Target, a type II toxin-antitoxin system HicB family antitoxin from Yersinia intermedia (possibly one domain of it): MLFSVGVKTPKKGTSAYGLIVPALSIDQSVYVSATGSQDEIAIVIRDVILLTLEKRLINPFFSVEDIKDAGFIVYSNNVEYSYCDAWLVIDVDLSAFEGKQHRISIALPDCLLTRIDYVVQNNNVVYRDRSHFFAKAAQHELSHYHADFPLAVR

Starting binder, a 70-residue minibinder: MKTKYFVLVRYKDGTSETYTLDEDELYEFLEELAGEPVKVIDAESLAKVIKDPNIFYIFVMELTPEEVNN

The site centres on a target strand running from Val30 to Thr35, which pairs with the binder's third strand. On one side lies a target helix bearing Val44, Val48 and Leu51. On the other, the binder's second helix meets target Ala16, Gly18 and Tyr83. All structures here are computed, so every effect on binding is a prediction, not a measurement.

Each round applies swaps to the incumbent, the best design so far. Swaps are always in the binder, and residues belong to the binder unless marked as the target's.

Round 1. What do p.Asp42Asn, p.Lys48Asp and p.Thr64Ser do to the starting design?

Result: They are predicted to improve binding, and this design becomes the incumbent. Loop residue Asn42 rests against target Tyr31, which aspartate only grazed, perhaps because a neutral amide sits more easily by an aromatic ring. Position 48 has no steady contact before or after, and Ser64 loosens the hold on target Gln28. No swap can be credited alone.

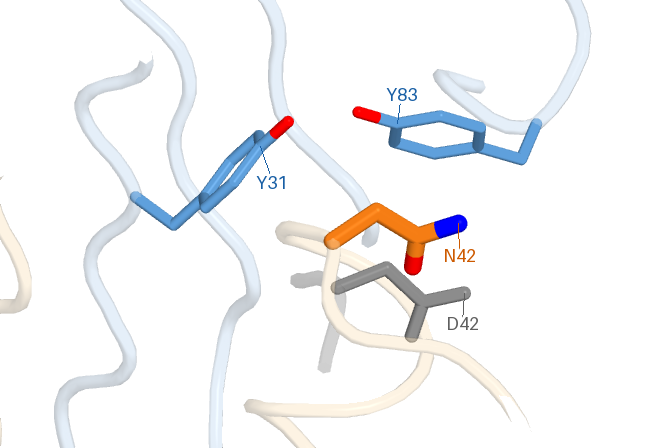
The p.Asp42Asn swap near target Tyr31 and Tyr83, with the old side chain gray, the new one orange and target residues blue. Each close-up shows one of several predicted models, with close polar atoms joined by dashes; the text follows the consensus of the predictions, so the two can differ.

Round 2. How does the incumbent fare with p.Ile50Phe, p.Phe56Ser and p.Val60Met?

Result: The set is expected to hurt and is dropped. Phe50 adds target Ala16 to its loop contacts, and Met60 leans on target Tyr31. Ser56 keeps the third strand's backbone bonds to target Thr35 but cannot cover target Glu40 and Val44 as the ring did, a plausible cost.

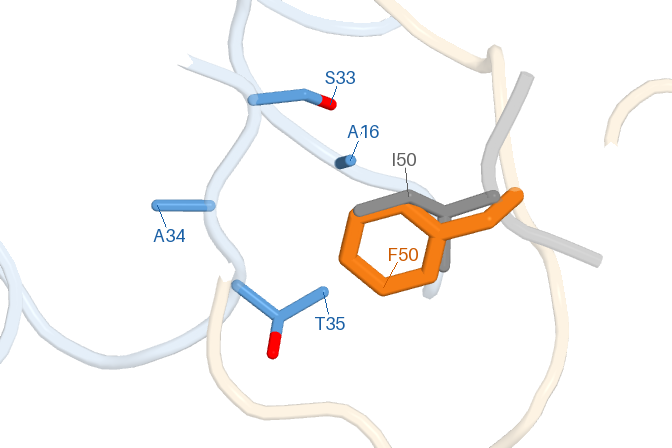
Position 50 in p.Ile50Phe, with target Ala16, Ser33, Ala34 and Thr35.

Round 3. What follows from p.Ala43Pro, p.Ser45Thr and p.Val68Ala?

Result: Binding is predicted to improve, so all three enter the incumbent. In the second helix, Pro43 retains alanine's contacts with target Gly18, Leu19 and Tyr83 and adds target Ile20 and Tyr31. Its compact ring probably suits this largely nonpolar patch. Positions 45 and 68 make no steady target contact, though indirect effects remain possible.

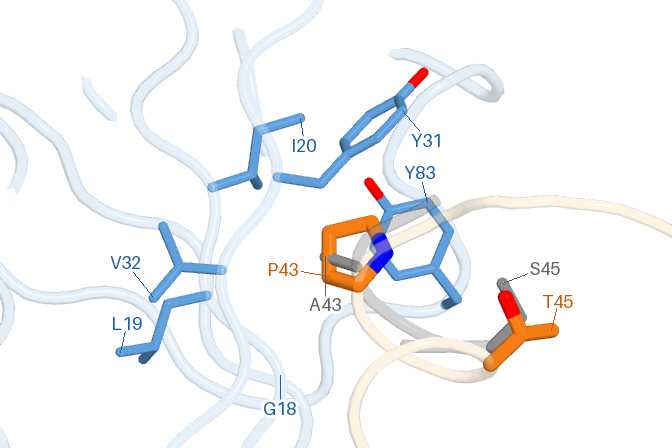
The p.Ala43Pro and p.Ser45Thr swaps, with target Gly18, Leu19, Ile20, Tyr31 and Tyr83.

Round 4. Do p.Arg10Ala, p.Phe56Leu and p.Glu66Asp help or hurt?

Result: They are expected to hurt, and the incumbent stays. Leu56, although hydrophobic, loses target Glu40 and Val44 just as serine did, suggesting that reach and shape matter. Tyr57 also loses its hydrogen bond to target Asp47. Arg10 and Glu66 had only glancing contacts to give up.

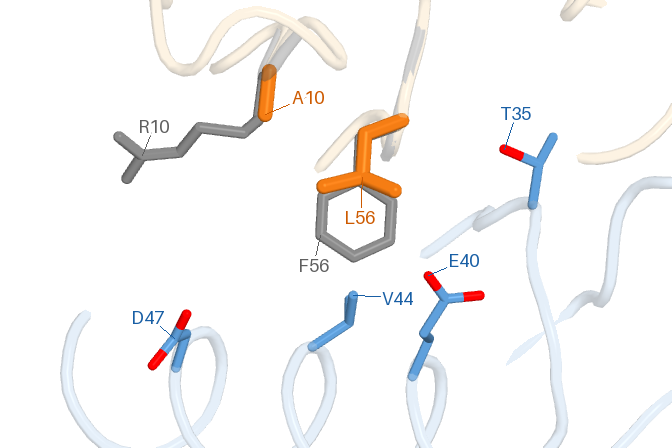
The p.Phe56Leu and p.Arg10Ala swaps, with target Thr35, Glu40, Val44 and Asp47.

Round 5. What happens with p.Asn42Gln, p.Glu62Leu and p.Ser64Met?

Result: This combination is predicted to impair binding severely and is discarded. Glu62, at the end of the third strand, contacts target Gln28 and hydrogen-bonds to the backbone of target Ser29. Leucine keeps the strand pairing but loses Gln28 of the target and has no polar tip to offer. Gln42 still just brushes target Tyr31, while Met64 has no steady contact.

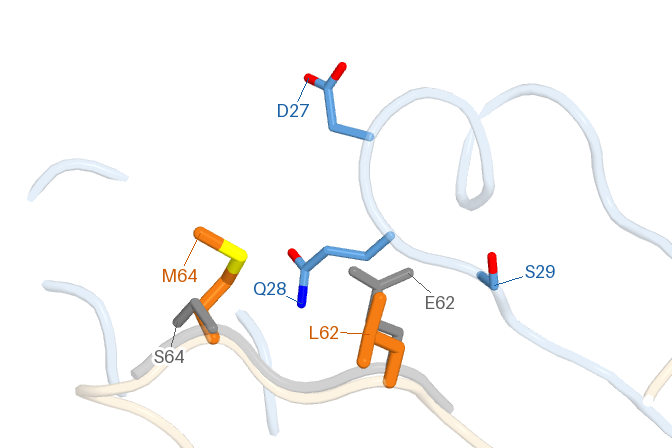
The p.Glu62Leu and p.Ser64Met swaps, with target Asp27, Gln28 and Ser29.

Round 6. What is the effect of p.Pro43Asn, p.Leu46Tyr and p.Glu67Tyr?

Result: They are expected to hurt badly, and none is kept. Asn43 loses target Gly18, Leu19 and Ile20, and Tyr46 loses target Val32 and Ser33. In the last helix, Tyr67 gives up a salt bridge to target Arg56 and a hydrogen bond to target Gln28. Any of these losses could contribute.

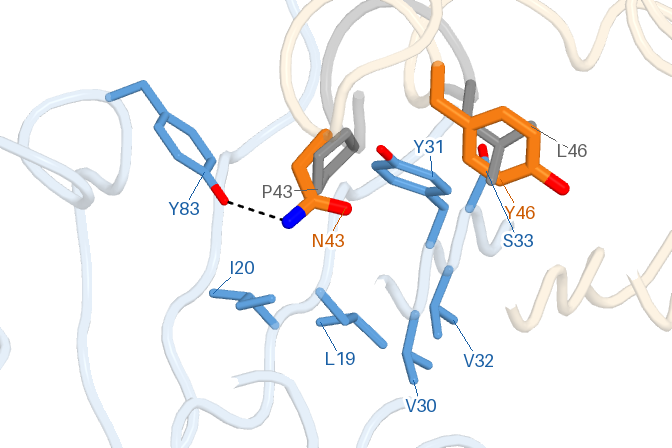
The p.Pro43Asn and p.Leu46Tyr swaps, old binder laid onto the new pose, with target Leu19, Ile20, Tyr31, Val32 and Ser33.

Round 7. How do p.Asn42Asp, p.Ala47Gly and p.Glu66Asp compare with the incumbent?

Result: Predicted to impair binding, they are set aside. Gly47 gains a backbone bond to target Ser33 but lacks the methyl group that met target Ala16, and glycine may also loosen the helix. Ile50 loses target Ala16 and Ala34. Positions 42 and 66 remain marginal.

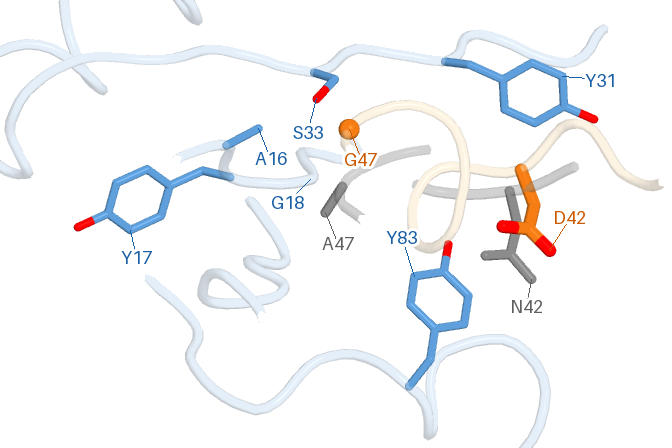
The p.Ala47Gly and p.Asn42Asp swaps, with target Ala16, Tyr31 and Ser33.

Round 8. What comes of p.Ala47Gln, p.Phe59Asn and p.Glu67Tyr?

Result: Together they are predicted to impair binding greatly, so the incumbent holds. Gln47 reaches new ground, hydrogen-bonding to the backbone of target Lys8, Thr9 and Ala16. However, Asn59 puts a polar group in a hydrophobic part of the site and loses target Val30 and Leu51, while Tyr67 again forfeits the salt bridge. These losses may mask a gain at 47.

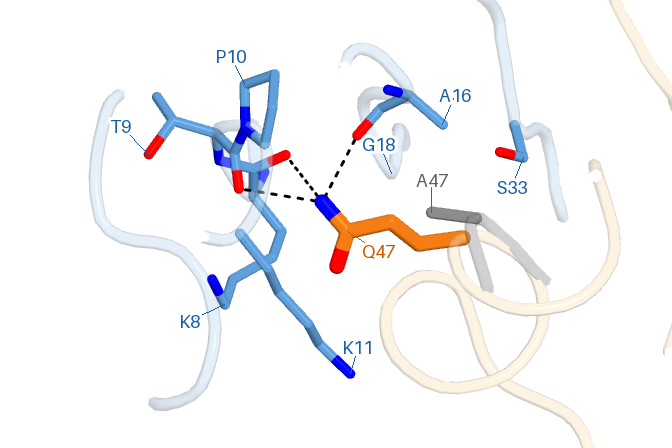
Position 47 in p.Ala47Gln, with target Lys8, Thr9, Lys11 and Ala16.

Round 9. Where do p.Glu44Ile, p.Ile55Lys and p.Glu62Asp lead?

Result: The swaps are expected to hurt considerably and go no further. Asp62 keeps the charge but loses target Gln28 and the backbone pairing with target Ser29, so length seems to matter. Lys55 loses the loop's backbone bond to target Thr35. Ile44's added contact with target Tyr83 apparently does not compensate.

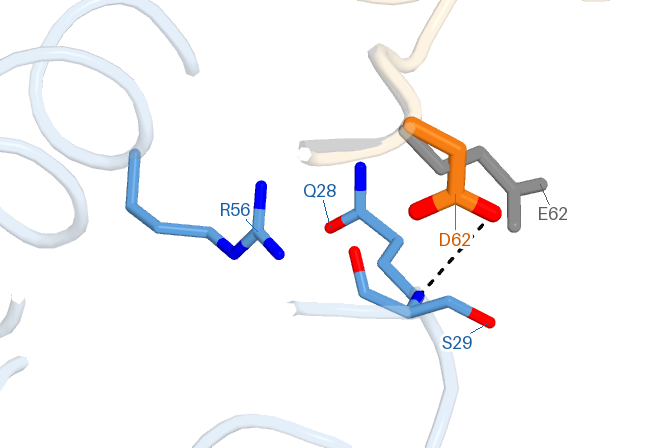
The p.Glu62Asp swap, old binder laid onto the new pose, with target Gln28, Ser29 and Arg56.

Round 10. What about p.Ile50Trp, p.Glu62Asn and p.Glu66Ser?

Result: The trio is predicted to impair binding sharply and is rejected. Trp50 touches the same target residues as isoleucine, and Ser66 stays peripheral. The clearest change is at Asn62, which loses target Gln28 and the side-chain bond to target Ser29, again suggesting too short a reach.

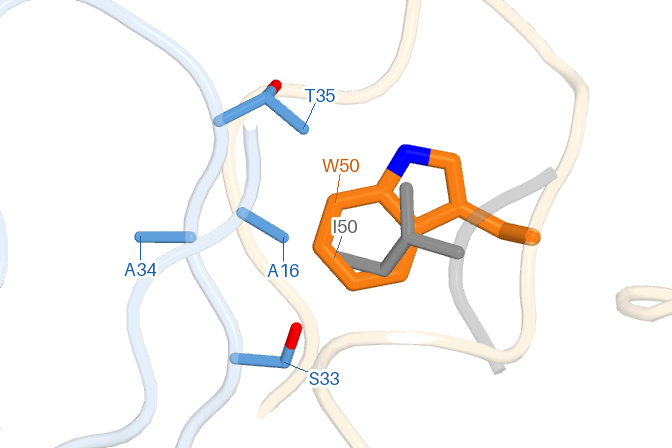
Position 50 in p.Ile50Trp, with target Ala16, Ser33, Ala34 and Thr35.

Round 11. How does binding respond to p.Phe6Leu, p.Leu46Ser and p.Ile50Val?

Result: These are expected to hurt, leaving the incumbent in place. In the first strand, Leu6 still meets target Lys55. Ser46 loses target Val32, Val50 loses target Ala34, and Pro43 slips off target Gly18 and Leu19. The smaller side chains probably leave this face less well filled.

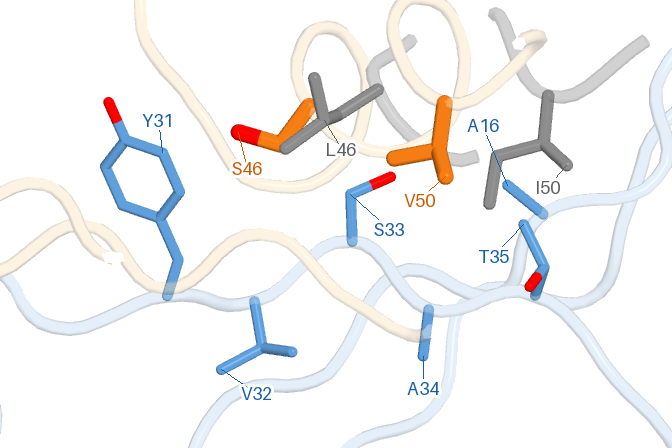
The p.Ile50Val and p.Leu46Ser swaps, with target Tyr31, Val32, Ser33 and Ala34.

Round 12. What do p.Ala34Gly, p.Pro43Ala and p.Ile50Pro bring?

Result: Predicted binding is about unchanged, and the incumbent remains. Ala43 gives up target Ile20 and Tyr31, and Pro50 gives up target Ala34. Meanwhile Asn42 settles against target Tyr31 and Tyr83, possibly making up the difference. Position 34, in the first helix, has no steady contact either way.

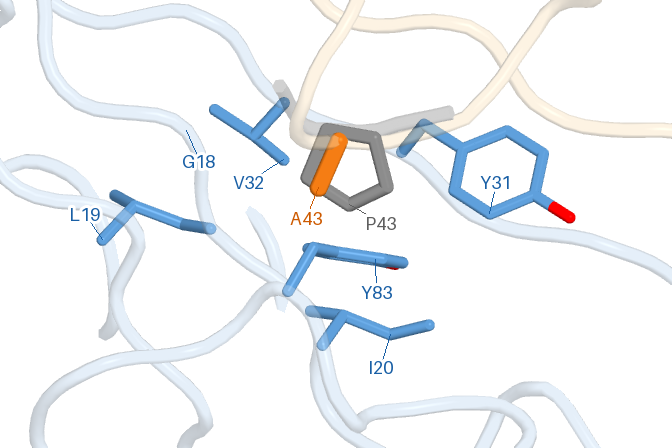
The p.Pro43Ala swap, old binder laid onto the new pose, with target Gly18, Leu19, Ile20 and Tyr31.

Round 13. What is the verdict on p.Phe59Asn, p.Glu62Gln and p.Glu66Asp?

Result: They are predicted to impair binding and are not adopted. Gln62, as long as glutamate, preserves its contacts and adds a hydrogen bond to target Ser29, and Asp66 is again marginal. The likelier cost is Asn59, which once more abandons target Val30 and Leu51, despite bonding to the backbone of target Tyr31.

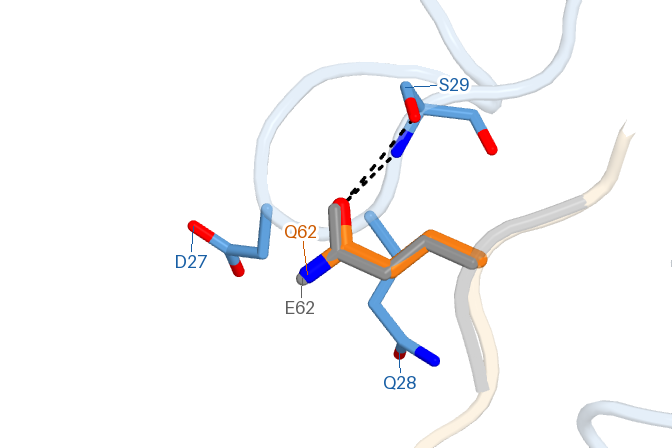
Position 62 in p.Glu62Gln, with target Asp27, Gln28 and Ser29.

Round 14. How does a design with p.Pro43Lys, p.Glu62Arg and p.Glu66Asp perform?

Result: The changes are expected to hurt a great deal and are dropped. Lys43 leaves target Gly18, Leu19, Ile20 and Tyr31 for polar partners, target Gln28 and Glu80. Arg62 loses target Gln28, and Asp66 changes little. Both long, positive side chains seem ill matched to their places.

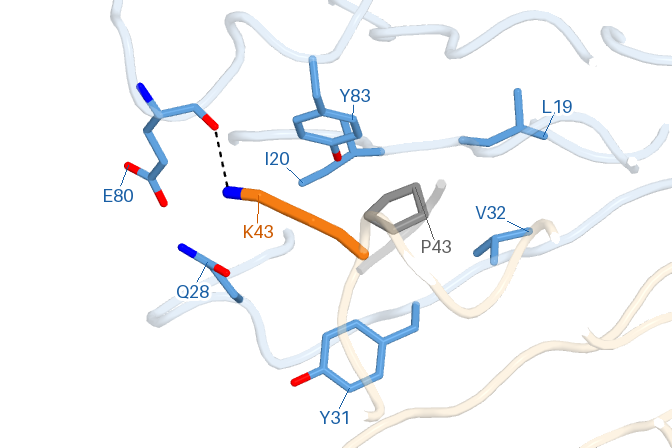
The p.Pro43Lys swap, with target Leu19, Ile20, Gln28, Glu80 and Tyr83.

Round 15. What results from p.Ile41Trp, p.Ile58Phe and p.Met61Lys?

Result: They are predicted to impair binding heavily, and the incumbent stands. The binder adopts a different pose. Trp41 trades target Tyr31 for Ile73, Phe58 pairs with target Val89 instead of Ser33, and Lys61 leaves the target helix for target Thr9, Asp85 and Ala86. Added bulk or charge may disfavor the original fit, but the contacts cannot identify the cause.

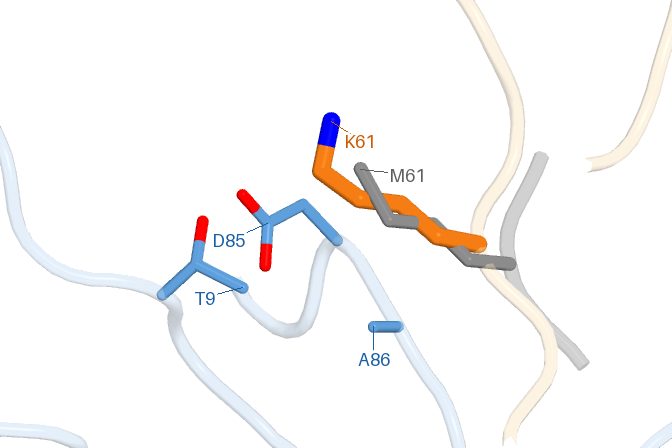
The p.Met61Lys swap, old binder laid onto the new pose, with target Thr9, Asp85 and Ala86.

Round 16. What do p.Pro43Ala, p.Ile50Pro and p.Ser64Thr amount to?

Result: No appreciable change in binding is expected, so the incumbent is retained. Ala43 and Pro50 again cover less of the target, while Thr64 regains target Gln28 and Asn42 meets target Tyr31. Proline at 43 thus appears dispensable, at least alongside Pro50.

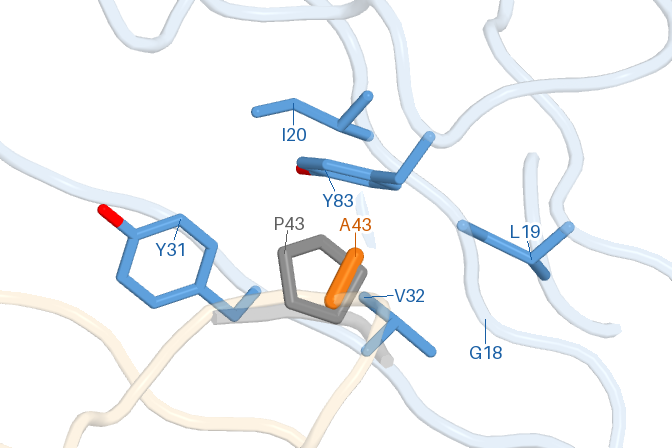
Position 43 in p.Pro43Ala, with target Gly18, Leu19, Ile20, Tyr31 and Tyr83.

Round 17. What difference do p.Ile41Ala, p.Phe56Trp and p.Glu62His make?

Result: This set is expected to hurt markedly and is discarded. Loop residue Ala41 scarcely reaches target Tyr31, where isoleucine sat firmly. Trp56 keeps target Val44 and gains a bond to target Thr35, but exchanges target Glu40 for Ile43. His62 lacks glutamate's side-chain bond to target Ser29. The blame may be shared.

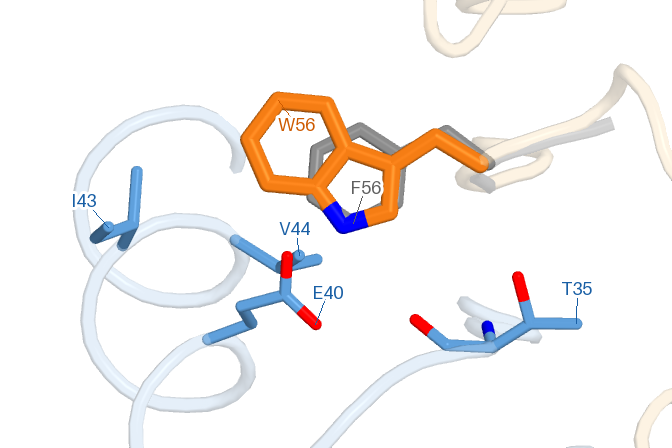
The p.Phe56Trp swap, with target Thr35, Glu40, Ile43 and Val44.

Round 18. How do p.Ile41Lys, p.Ala47Val and p.Glu62Arg turn out?

Result: They are predicted to impair binding drastically, and none survives. The pose shifts. Lys41 loses target Tyr31, Val47 loses target Ala16, and Pro43 comes away from target Gly18, Leu19 and Ile20. Arg62 finds backbone bonds to target Asp27 and Gln28, which seemingly cannot repay the lost packing.

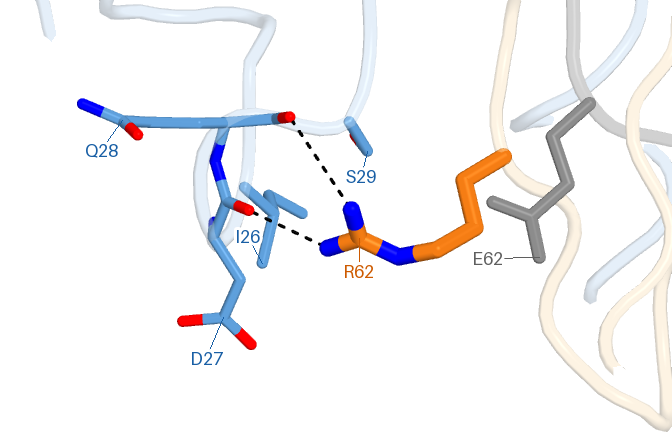
Position 62 in p.Glu62Arg, with target Ile26, Asp27, Gln28 and Ser29.

Round 19. What happens with p.Val40Tyr, p.Ala47Gln and p.Phe59Leu?

Result: The swaps are predicted to improve binding, making this design the incumbent. Gln47 again hydrogen-bonds to the backbone of target Lys8, Thr9 and Ala16, and lies against target Tyr17 and Gly18. Leu59 loses target Val30 and Val48 but, unlike asparagine, keeps target Leu51, while Tyr57 takes up target Val48. Tyr40 has no steady contact. Gln47 is a plausible source of the gain, though it is never tested alone.

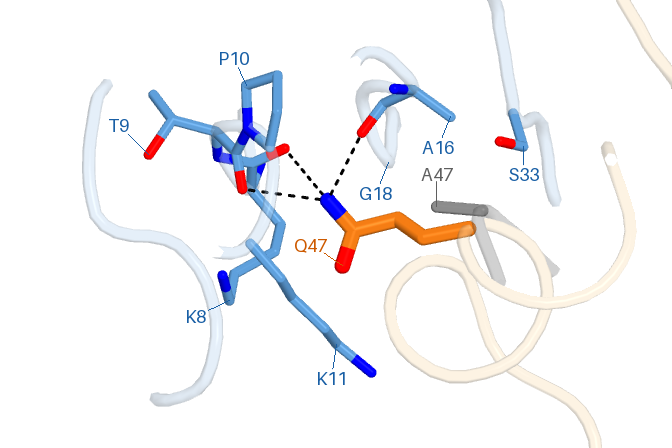
The p.Ala47Gln swap, old binder laid onto the new pose, with target Lys8, Thr9, Ala16 and Gly18.

The best design overall carries the swaps of rounds 1, 3 and 19 and is predicted to bind far better than the start, with a confidently modelled interface: MKTKYFVLVRYKDGTSETYTLDEDELYEFLEELAGEPVKYINPETLQDVIKDPNIFYILVMELSPEEANN

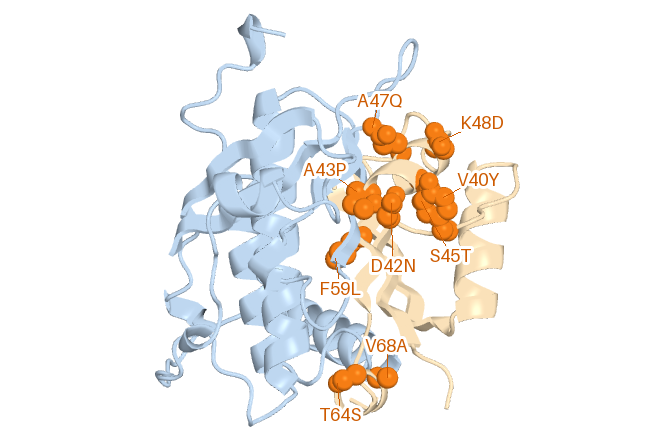
The whole final complex, target pale blue and binder pale orange, with side chains that differ from the start as orange spheres.

What does this target want from a binder? Since swaps come in groups, each preference is an inference. The predictions favor a third strand paired with target Ser29 through Thr35, carrying Phe56 against target Glu40 and Val44, Tyr57 bonded to target Asp47, and a hydrophobic residue at 59 against target Leu51. Glutamate at 62 suits target Gln28 and Ser29, and only glutamine preserves all its contacts. Glu67 supplies a salt bridge to target Arg56, as Asp48 does to target Lys11 in the final model.

Around the second helix, they favor a small nonpolar residue at 43, leucine at 46, and glutamine at 47 to reach the exposed target backbone. They disfavor polar residues at 43 and 59, short or positive ones at 62, replacing Phe56 or Glu67, and the combined changes at 41, 58 and 61 that move the binder out of its pose.